# Reshaping a nanobody interface on the CorA transporter

The target is the magnesium and cobalt transport protein CorA, from the Terrabacteria group.

Target sequence: MFLEKQLGNGCTWINLDLDKLKKLEDLSEIYGLDKETIEYALDRNERAHMDYHRENWTVTFIYNVLNLKKDKAYYEAFPMTFIVEHRRLITISNTKNAYVIEQMTRYLDSHDTLSIYKFLFASLEIISNAYYPVIEQMDKSKDEVNGLLRQRTTKKNLFALSDLETGMVYLTAVAKQNRMLLEHIQGHALYRSFNEVERAV

Starting nanobody, numbered sequentially along the chain shown: QVQLVESGGGLVRTGGSLRLSCAASGSGVTILTTKWYRQAPGLQREWIATIFGFATPVYASSVEGRFTGSRENEETVYLYLNNLEPEDTAVYYCEVTTNTALGSYWGQGTQVTVSS

Predicted complex (target, then binder):
């Protein structure tokens, strides 16, 4: 979904849905993204990490979003790219991340004026918070299936337990990677660079 | 706020089939786990199935092999009741957990009646 919203103070949020782009060249030609940034955003195997470009006052990073569309035995996560510029926040998403875009929009609509920094961290919190209910339910479900196994051991109950354990390990690892990036952003020179971008206004 | 609606009950002959539906509505709601229960008049409520969004479903022995649960999409779970017998006559309930709130939600129930 293409989306453009005002944050206030001359700052905007632009969301670009990769599944709905007609041409990848539009990323560079219309939105001014350089080749390295586009390659970064298209790499579906990227772990949560960031690049900082002080000379351009641009920060690019990947944050992994839980895919709530479930057609497998366990949930999976997909990367979402954040590009922070002087007056723009650009998010590059796909159809599986659409619920995040909806929640970010709702957050923005419920607030008067937001700095790019505040909106960015609220958005990362939205993404991170989606993991906890799922992981918690998987853990509770594991306990319930273990209870069933004590009463009666069946192949289906053993498969269910295996699925739950495998899924929990995967999602916990992804959520931890995201949290480590969030803490890094909050505690390091990148945080100072966001403040410098805001002050340049 | 999550609202939960069960549907699909009715009157069916022995050996017949029904599809029960458990649907959640609310902004950004995704069903994580659906548990199905049933309660015949004068009896205690009986757990019959749990459908996960992330694992193979599990069933009570009384319905195993005859009932099949599946997640249709983020907001809807089905329970297929096959080869129904008169002793399957009950009010069927779903209990769901979601990504948007702590705790669980219950529906009002849907009546299944199996005639000889």
């Amino acid at each position: 979904m293409f989306l453009e919203k005002q944050l206030g103070n001359g700052c905007t949020w632009i969301n670009l849905d990769l599944d709905k782009l007609k041409k990848l060249e539009d990323l560079s030609e219309i939105y001014g993204l350089d080749k390295e940034t586009i390659e970064y955003a298209l790499d579906r195997n990227e772990r949560a990490h960031m690049d900082y470009h002080r000379e351009n006052w641009t920060v690019t990073f990947i944050y992994n979003v839980l895919n709530l569309k479930k057609d497998k035995a366990y949930y999976e996560a997909f990367p979402m790219t954040f590009i922070v510029e002087h007056r723009r926040l650009i998010t590059i998403s796909n159809t599986k991340n659409a619920y995040v875009i909806e929640q970010m929009t709702r957050y923005l609509d419920s607030h008067d004026t937001l700095s790019i920094y505040k909106f960015l961290f609220a958005s990362l919190e939205i993404i991170s918070n989606a993991y906890y209910p799922v992981i918690e339910q998987m853990d509770k479900s594991k306990d319930e299936v273990n209870g069933l196994l004590r009463q009666r051991t069946t192949k289906k109950n053993l498969f269910a337990l295996s699925d739950l354990e495998t899924g929990m390990v995967y999602l916990t690892a992804v959520a931890k990677q995201n949290r480590m990036l969030l803490e890094h952003i909050q505690g390091h020179a990148l945080y100072r660079s966001f403040n410098e971008v805001e002050r340049a206004v | 706020q999550v609202q939960l609606v069960e549907s699909g009950g009715g009157l069916v002959r022995t050996g017949g089939s029904l599809r029960l539906s458990c649907a959640a509505s609310g902004s950004g709601v995704t069903i994580l786990t659906t548990k199905w229960y049933r309660q015949a008049p004068g009896l205690q409520r009986e757990w019959i199935a749990t459908i996960f969004g992330f694992a193979t479903p599990v069933y009570a022995s009384s319905v195993e092999g005859r009932f099949t649960g599946s997640r249709e999409n983020e907001e809807t779970v089905y329970l297929y009741l096959n080869n129904l017998e008169p002793e399957d006559t009950a009010v069927y309930y779903c209990e769901v957990t979601t990504n948007t709130a702590l705790g669980s939600y219950w529906g009002q129930g849907t009546q299944v009646t199996v005639s000889s």

The structures and binding outcomes described here are all computational estimates drawn from predicted interfaces; none has been measured.

## The outer part of CDR1

The first candidate carries one edit, Ile31 to Pro. With the starting nanobody as the parent sequence, this edit is predicted to lower affinity for the target, so the parent stays. Ile31 sits in CDR1 without a steady target contact, and Pro31 has none either. The visible change is next door, where the binder's Leu32 no longer packs against the target's Pro133. Proline restricts the backbone, so it probably disturbs how its neighbor is presented.

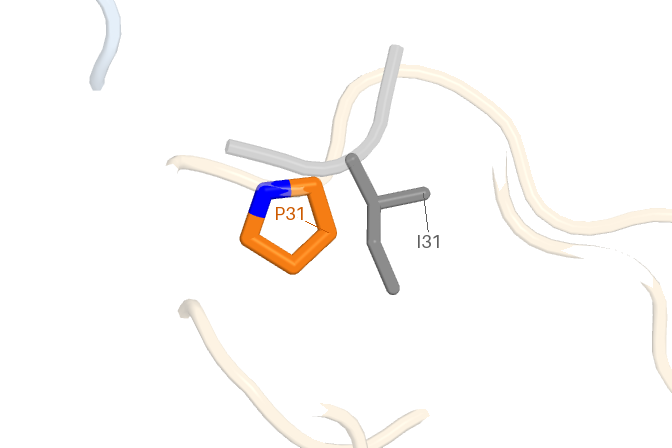
Close-up of Ile31 to Pro, with the old side chain in gray and the new one in orange; target residues would be blue, but none is close enough to be drawn. The close-ups each come from a single predicted structure, whose polar contacts are dashed; some don't hold up in repeat predictions, and the text doesn't count them.

The next candidate has the edit Thr30 to Ile, also in CDR1. Binding was evaluated computationally, and the edit is predicted to hurt it; the parent sequence is kept. Thr30 rests against the target's Leu68, and Ile30 does the same. A greasier side chain beside a leucine might look like a natural match, yet the prediction does not reward it, and the contacts do not explain why.

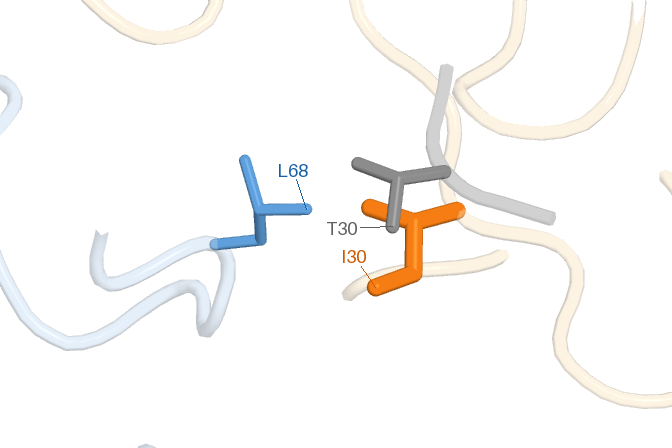
Close-up of Thr30 to Ile beside the target's Leu68.

## The tip of CDR2

Here the edit is Phe54 to Leu. Its predicted effect on binding is strongly detrimental, and the parent sequence remains in place. In the parent, Phe54 lies against the target's Tyr74, Tyr75 and Met138, a pocket of two aromatic rings and a flexible, greasy side chain. With Leu54 the model does not settle on a reliable pose, so no replacement contacts can be read. Leucine is still hydrophobic, which suggests that what matters is the size and flat aromatic face of phenylalanine.

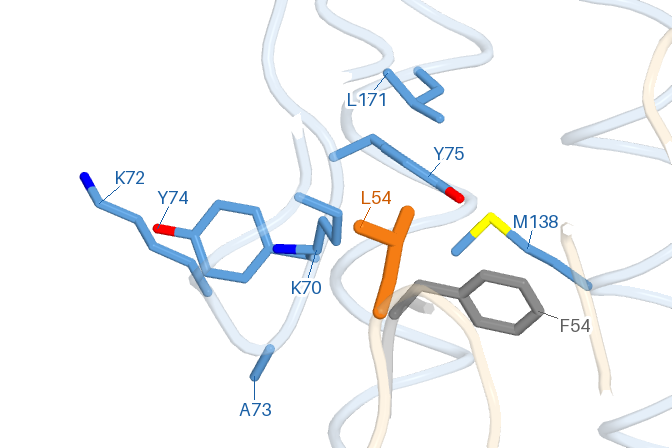
Close-up of Phe54 to Leu, with the variant laid onto the earlier design's pose, near target residues Tyr74, Tyr75, Met138 and Leu171.

The following candidate combines two edits, Gly53 to Leu in CDR2 and Leu102 to Ser in CDR3. Relative to the parent sequence, the pair is predicted to raise affinity for the target, and it becomes the new parent. Gly53 was only marginally in touch with the target's Lys70 and Tyr75; Leu53 instead sits at the edge of contact with target Val134. Leu102 had a similarly faint contact with target Glu136, and Ser102 has no steady one. Nearby, the binder's Thr50 gains a hydrogen bond to target Glu144, and Phe54 now also packs against Val134. Extra hydrophobic surface at position 53 may help, but the two edits came together and their shares cannot be separated.

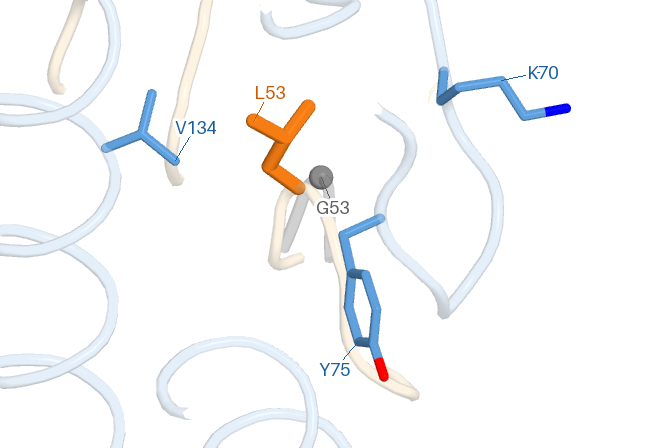
Close-up of Gly53 to Leu, with target residues Lys70, Tyr75 and Val134.

## Lys35 and the body of CDR2

This candidate pairs Lys35 to Val in CDR1 with Thr56 to Ser in CDR2. Binding was evaluated by prediction, and the pair hurts it badly; the parent sequence stays. Lys35 forms a salt bridge with the target's Glu144, while the backbone of Thr56 hydrogen-bonds to target Asp163. Both contacts vanish, and the nanobody settles in a different pose. Valine carries no charge to offer Glu144, which is a likely part of the problem, though the pair does not show how much Ser56 contributes.

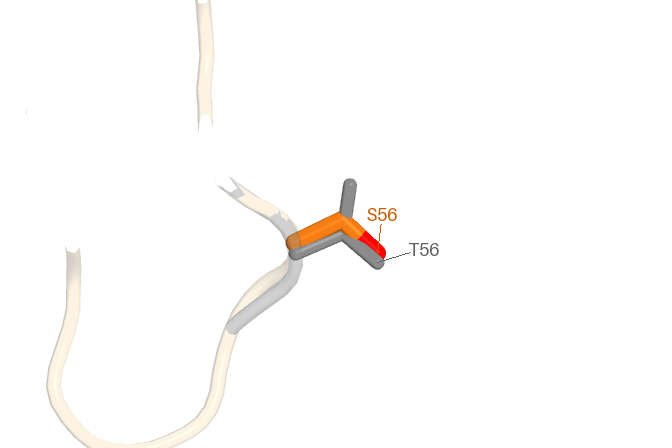
Close-up of Thr56 to Ser, with the old binder laid onto the new pose; no target residue is close enough to be drawn.

The next pair is Lys35 to Tyr and Ala55 to Trp. The predicted effect on binding is detrimental, and the parent sequence is retained. The salt bridge from Lys35 to target Glu144 is lost, and Tyr35 packs against target Phe159 instead. Ala55, which nestled against the target's Ala160, Asp163 and Leu164, gives way to a Trp55 that reaches Lys142, Leu161, Leu164, Glu165 and Met168, and whose side chain hydrogen-bonds to the backbone of Leu161. These new contacts belong to a different pose. Tryptophan is far larger than alanine, so it probably cannot fit the original arrangement, and its many contacts do not make up for the change.

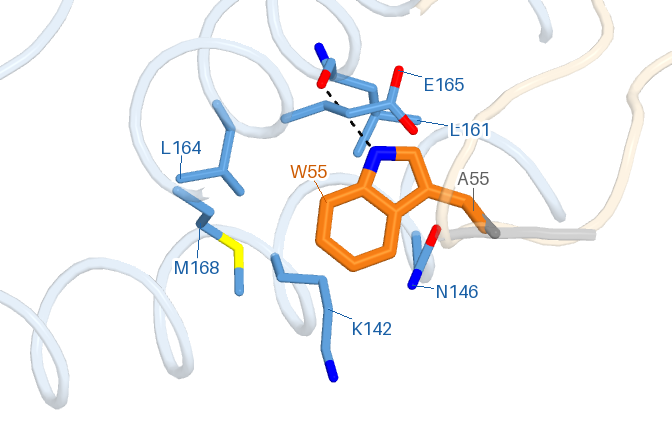
Close-up of Ala55 to Trp, with the old binder laid onto the new pose, near target residues Lys142, Leu161, Leu164, Glu165 and Met168.

Two CDR2 edits come next, Thr50 to Arg and Phe52 to Met. Against the parent sequence, they are predicted to lower affinity for the target by a large margin, and the parent is unchanged. Thr50 hydrogen-bonds to and packs against the target's Glu144; Phe52 packs against target Ser141 and Val145. The candidate yields no trustworthy pose, so the fate of these contacts is unknown. Arginine's positive charge could in principle suit Glu144, but its bulk may be too much for a site that held a threonine. Nothing here separates that from the loss of the aromatic ring at 52.

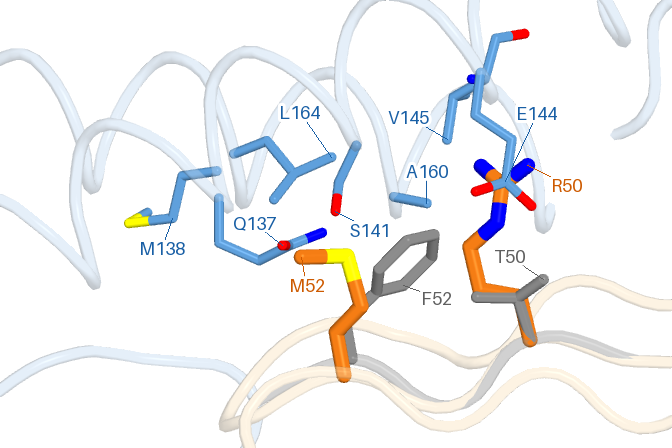
Close-up of Thr50 to Arg and Phe52 to Met, with the variant laid onto the earlier design's pose, near target residues Ser141, Glu144 and Val145.

A single edit follows, Pro57 to Thr, also in CDR2. When its binding was evaluated, it was predicted to hurt severely; the parent sequence carries on. Pro57 makes no steady contact with the target, so no direct interaction is given up, yet the model loses confidence in the pose. Proline is rigid, and its role is plausibly to hold CDR2 in shape for the residues around it that do touch the target.

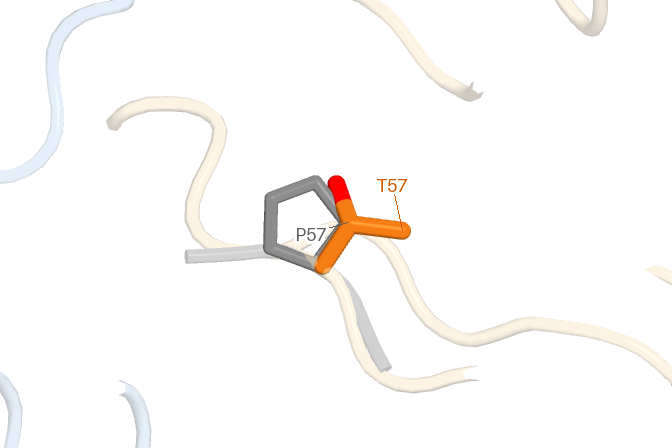
Close-up of Pro57 to Thr, with the variant laid onto the earlier design's pose; no target residue is close enough to be drawn.

## The center of CDR1, with Phe54

Now the edit is Thr33 to Ala. Its predicted effect on binding is heavily detrimental, and the parent sequence stays. Thr33 hydrogen-bonds to and packs against the target's Gln137. Ala33 touches target Thr166 instead, in a changed pose. Alanine has no hydroxyl group, so the loss of polar character opposite Gln137 is a reasonable suspect.

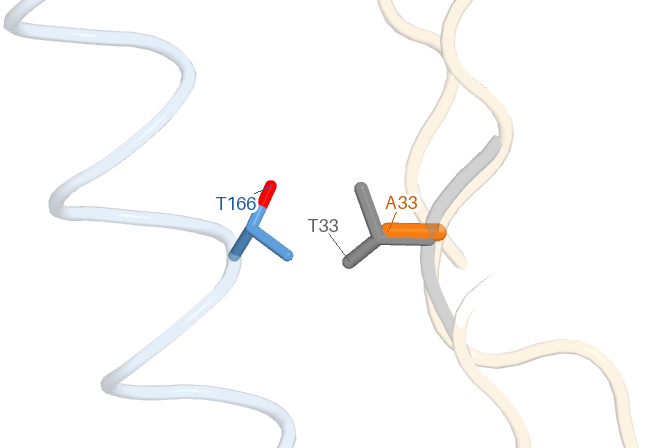
Close-up of Thr33 to Ala, with the old binder laid onto the new pose, near the target's Thr166.

This candidate joins Leu32 to Ile with Phe54 to Ala. Measured against the parent sequence, the pair is predicted to lower affinity for the target greatly, and it is not carried forward. Leu32 packs against target Val134 and Gln137, while Phe54 covers Tyr74, Tyr75, Val134, Met138 and Leu171. No dependable pose emerges. Alanine removes nearly all of the phenylalanine's surface, which probably costs a good deal, but the contribution of Ile32 remains open.

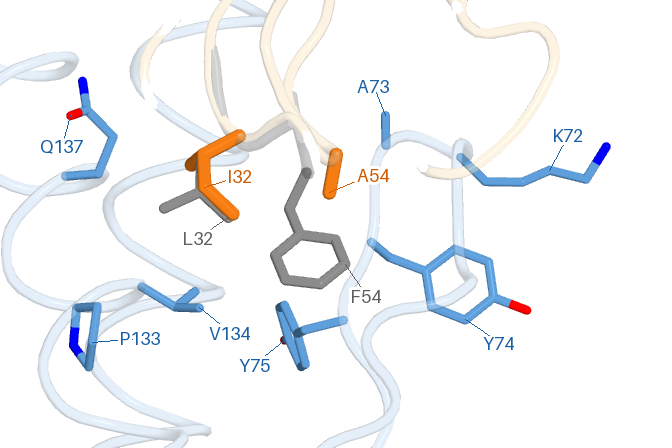
Close-up of Leu32 to Ile and Phe54 to Ala, with the variant laid onto the earlier design's pose, near target residues Tyr74, Tyr75, Pro133, Val134 and Gln137.

Position 33 returns with the edit Thr33 to Ser. Binding was evaluated computationally, and the edit is predicted to help; Ser33 joins the parent sequence. Ser33 still packs against the target's Gln137, but the steady hydrogen bond is no longer seen. Elsewhere, Phe52 gains contact with target Glu144, while the Lys35 salt bridge to Glu144 and the contact between Ala55 and target Asp163 drop out. Serine keeps the hydroxyl in a smaller side chain, which may ease the fit, though the tally of contacts does not itself account for the gain.

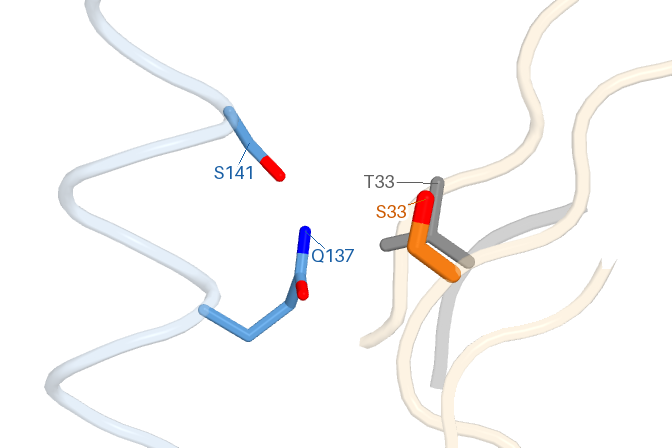
Close-up of Thr33 to Ser, near target residues Gln137 and Ser141.

The next edit is Leu32 to Phe. The predicted effect on binding is strongly detrimental, so the parent sequence is kept. Leu32 packs against the target's Pro133, Val134 and Gln137. With Phe32 the model finds no pose it can trust. Phenylalanine is also hydrophobic, so its larger, rigid ring is the likelier difficulty.

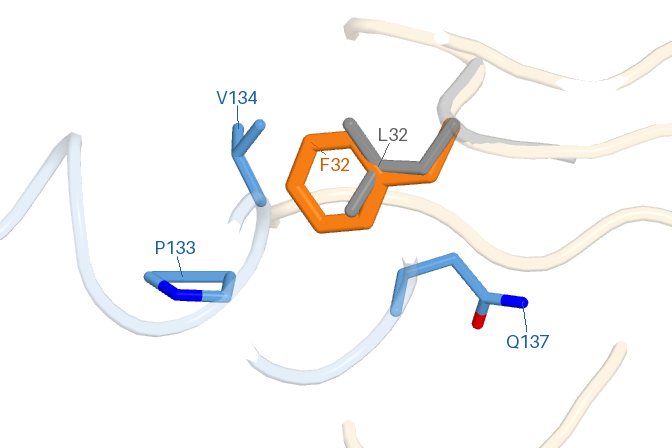
Close-up of Leu32 to Phe, with the variant laid onto the earlier design's pose, near target residues Pro133, Val134 and Gln137.

The edit Ser33 to Asp comes next. From the parent sequence, it is predicted to lower affinity for the target, and Ser33 stays. Yet Asp33 gains hydrogen bonds to target Gln137 and Ser141, and the Lys35 salt bridge to Glu144 reappears. Thr56 picks up packing on target Phe159 but loses a hydrogen bond to Asp163. Aspartate brings a negative charge, and the cost of burying it may outweigh the added bonds.

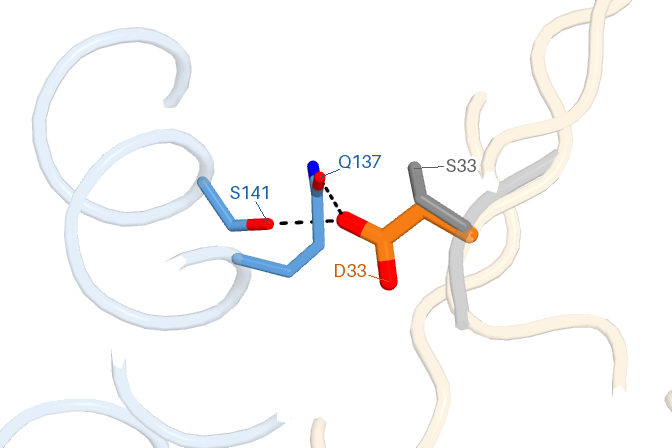
Close-up of Ser33 to Asp, near target residues Gln137 and Ser141.

## CDR2 meets CDR3

This candidate combines Leu53 to Lys in CDR2 with Asn99 to Gln in CDR3. Binding was evaluated by prediction, and the pair hurts it badly; the parent sequence is unchanged. Leu53 packs against target Val134. Lys53 turns to another patch, with a salt bridge to target Asp71, side-chain hydrogen bonds to the backbone of Leu68 and Lys70, packing on Leu68 and a backbone-to-backbone hydrogen bond with Lys72. Asn99 and Gln99 both stay at the fringe of target Leu68 and Pro133. Meanwhile CDR1 loses the Ser27 hydrogen bond to target Arg106, Thr30's packing on Leu68 and Leu32's on Pro133. The new polar contacts seem to come at the expense of CDR1, though the pairing leaves the cause uncertain.

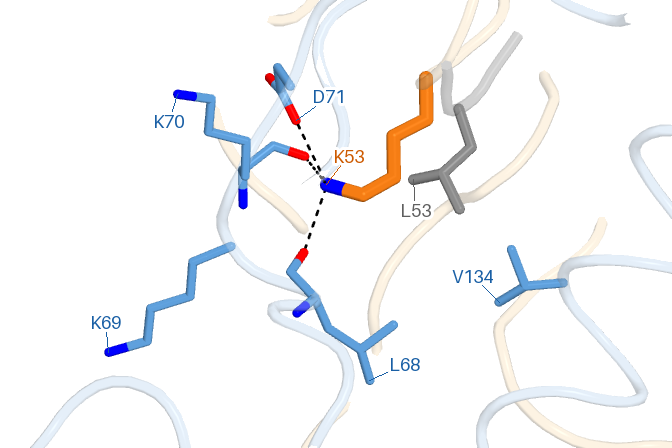
Close-up of Leu53 to Lys, near target residues Leu68, Lys70, Asp71 and Val134.

Another pair follows, Pro57 to Ser and Ser102 to Pro. The predicted effect on binding is markedly detrimental, and the parent sequence holds. None of the four side chains has a steady target contact. The losses appear nearby: Leu53 leaves target Val134, and Phe54 leaves target Leu66 and Tyr74. Losing the rigid proline at 57 may loosen CDR2, but Pro102 could share the blame.

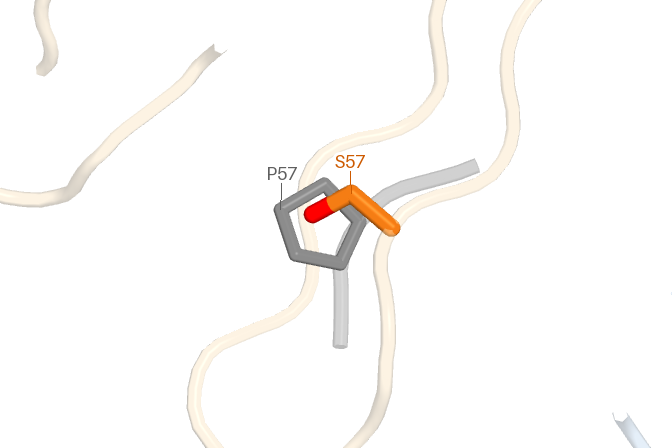
Close-up of Pro57 to Ser, with the old binder laid onto the new pose; no target residue is close enough to be drawn.

The edit Thr98 to Val lies in CDR3. Compared with the parent sequence, it is predicted to keep affinity for the target about where it was, and it is not carried forward. Neither Thr98 nor Val98 makes a steady target contact, which fits the lack of effect.

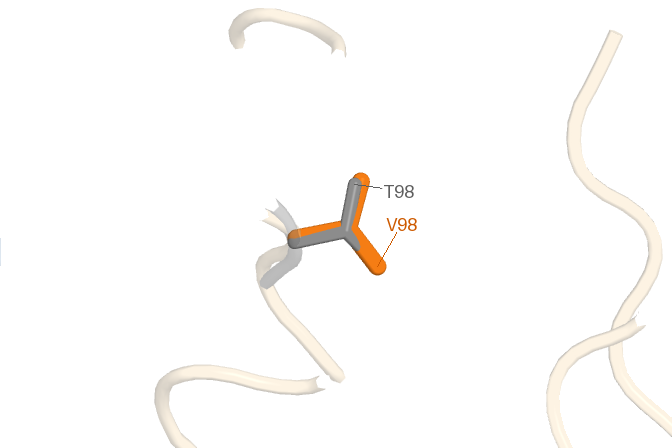
Close-up of Thr98 to Val; no target residue is close enough to be drawn.

## The resulting nanobody

The best design overall is the parent sequence with Ser33, Leu53 and Ser102. It is predicted to bind far better than the starting nanobody, and its modelled interface is held with moderate confidence.

Final sequence: QVQLVESGGGLVRTGGSLRLSCAASGSGVTILSTKWYRQAPGLQREWIATIFLFATPVYASSVEGRFTGSRENEETVYLYLNNLEPEDTAVYYCEVTTNTASGSYWGQGTQVTVSS

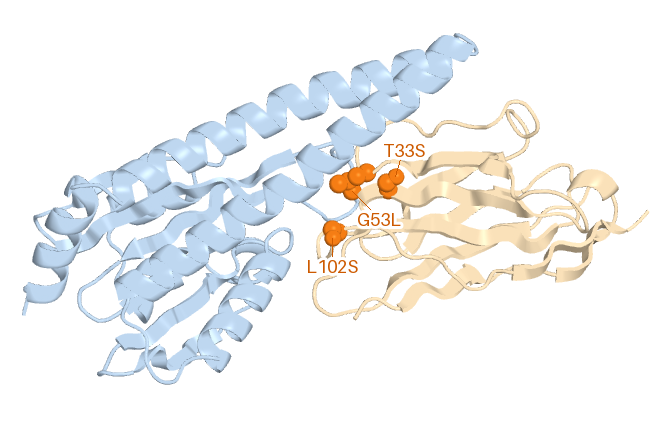
The whole final complex, with the target in pale blue, the binder in pale orange and the side chains that differ from the start shown as orange spheres.

## What this surface of CorA wants from a binder

The predictions favor a greasy center. Phe54 is its clearest anchor, filling a pocket lined by the target's Leu66, Tyr74, Tyr75, Val134, Met138 and Leu171. Leucine alone fails there, so an aromatic ring looks worth keeping. Leu32, over target Pro133, Val134 and Gln137, should not grow into phenylalanine; isoleucine was tried only alongside the loss of Phe54. At 53, leucine came out ahead of glycine and lysine behind leucine, but both comparisons included a second edit.

Around that center, fit and polarity count. Position 33 favors a small hydroxyl side chain facing target Gln137: serine over threonine, with alanine and aspartate both unfavorable. More hydrogen bonds do not guarantee a better prediction. Thr50 hydrogen-bonds to target Glu144 and Thr56 to Asp163, so both merit caution, as does Ala55 in its snug site, although the edits there were all made in pairs. Lys35 can pair with Glu144, but the best design does without a steady salt bridge, so its exact value is unsettled.

Residues that touch nothing can still matter. Pro57 is best left alone, since threonine is strongly unfavorable and serine, tested with a second edit, fares no better. A new proline at 31 is also disfavored, whereas Thr98 tolerates valine. At the rim, Ser27 meets target Arg106, Glu64 pairs with Arg152 and Glu74 with Lys69. Those positions were never varied, but their chemistry suits a positively charged edge, and keeping them is the cautious choice.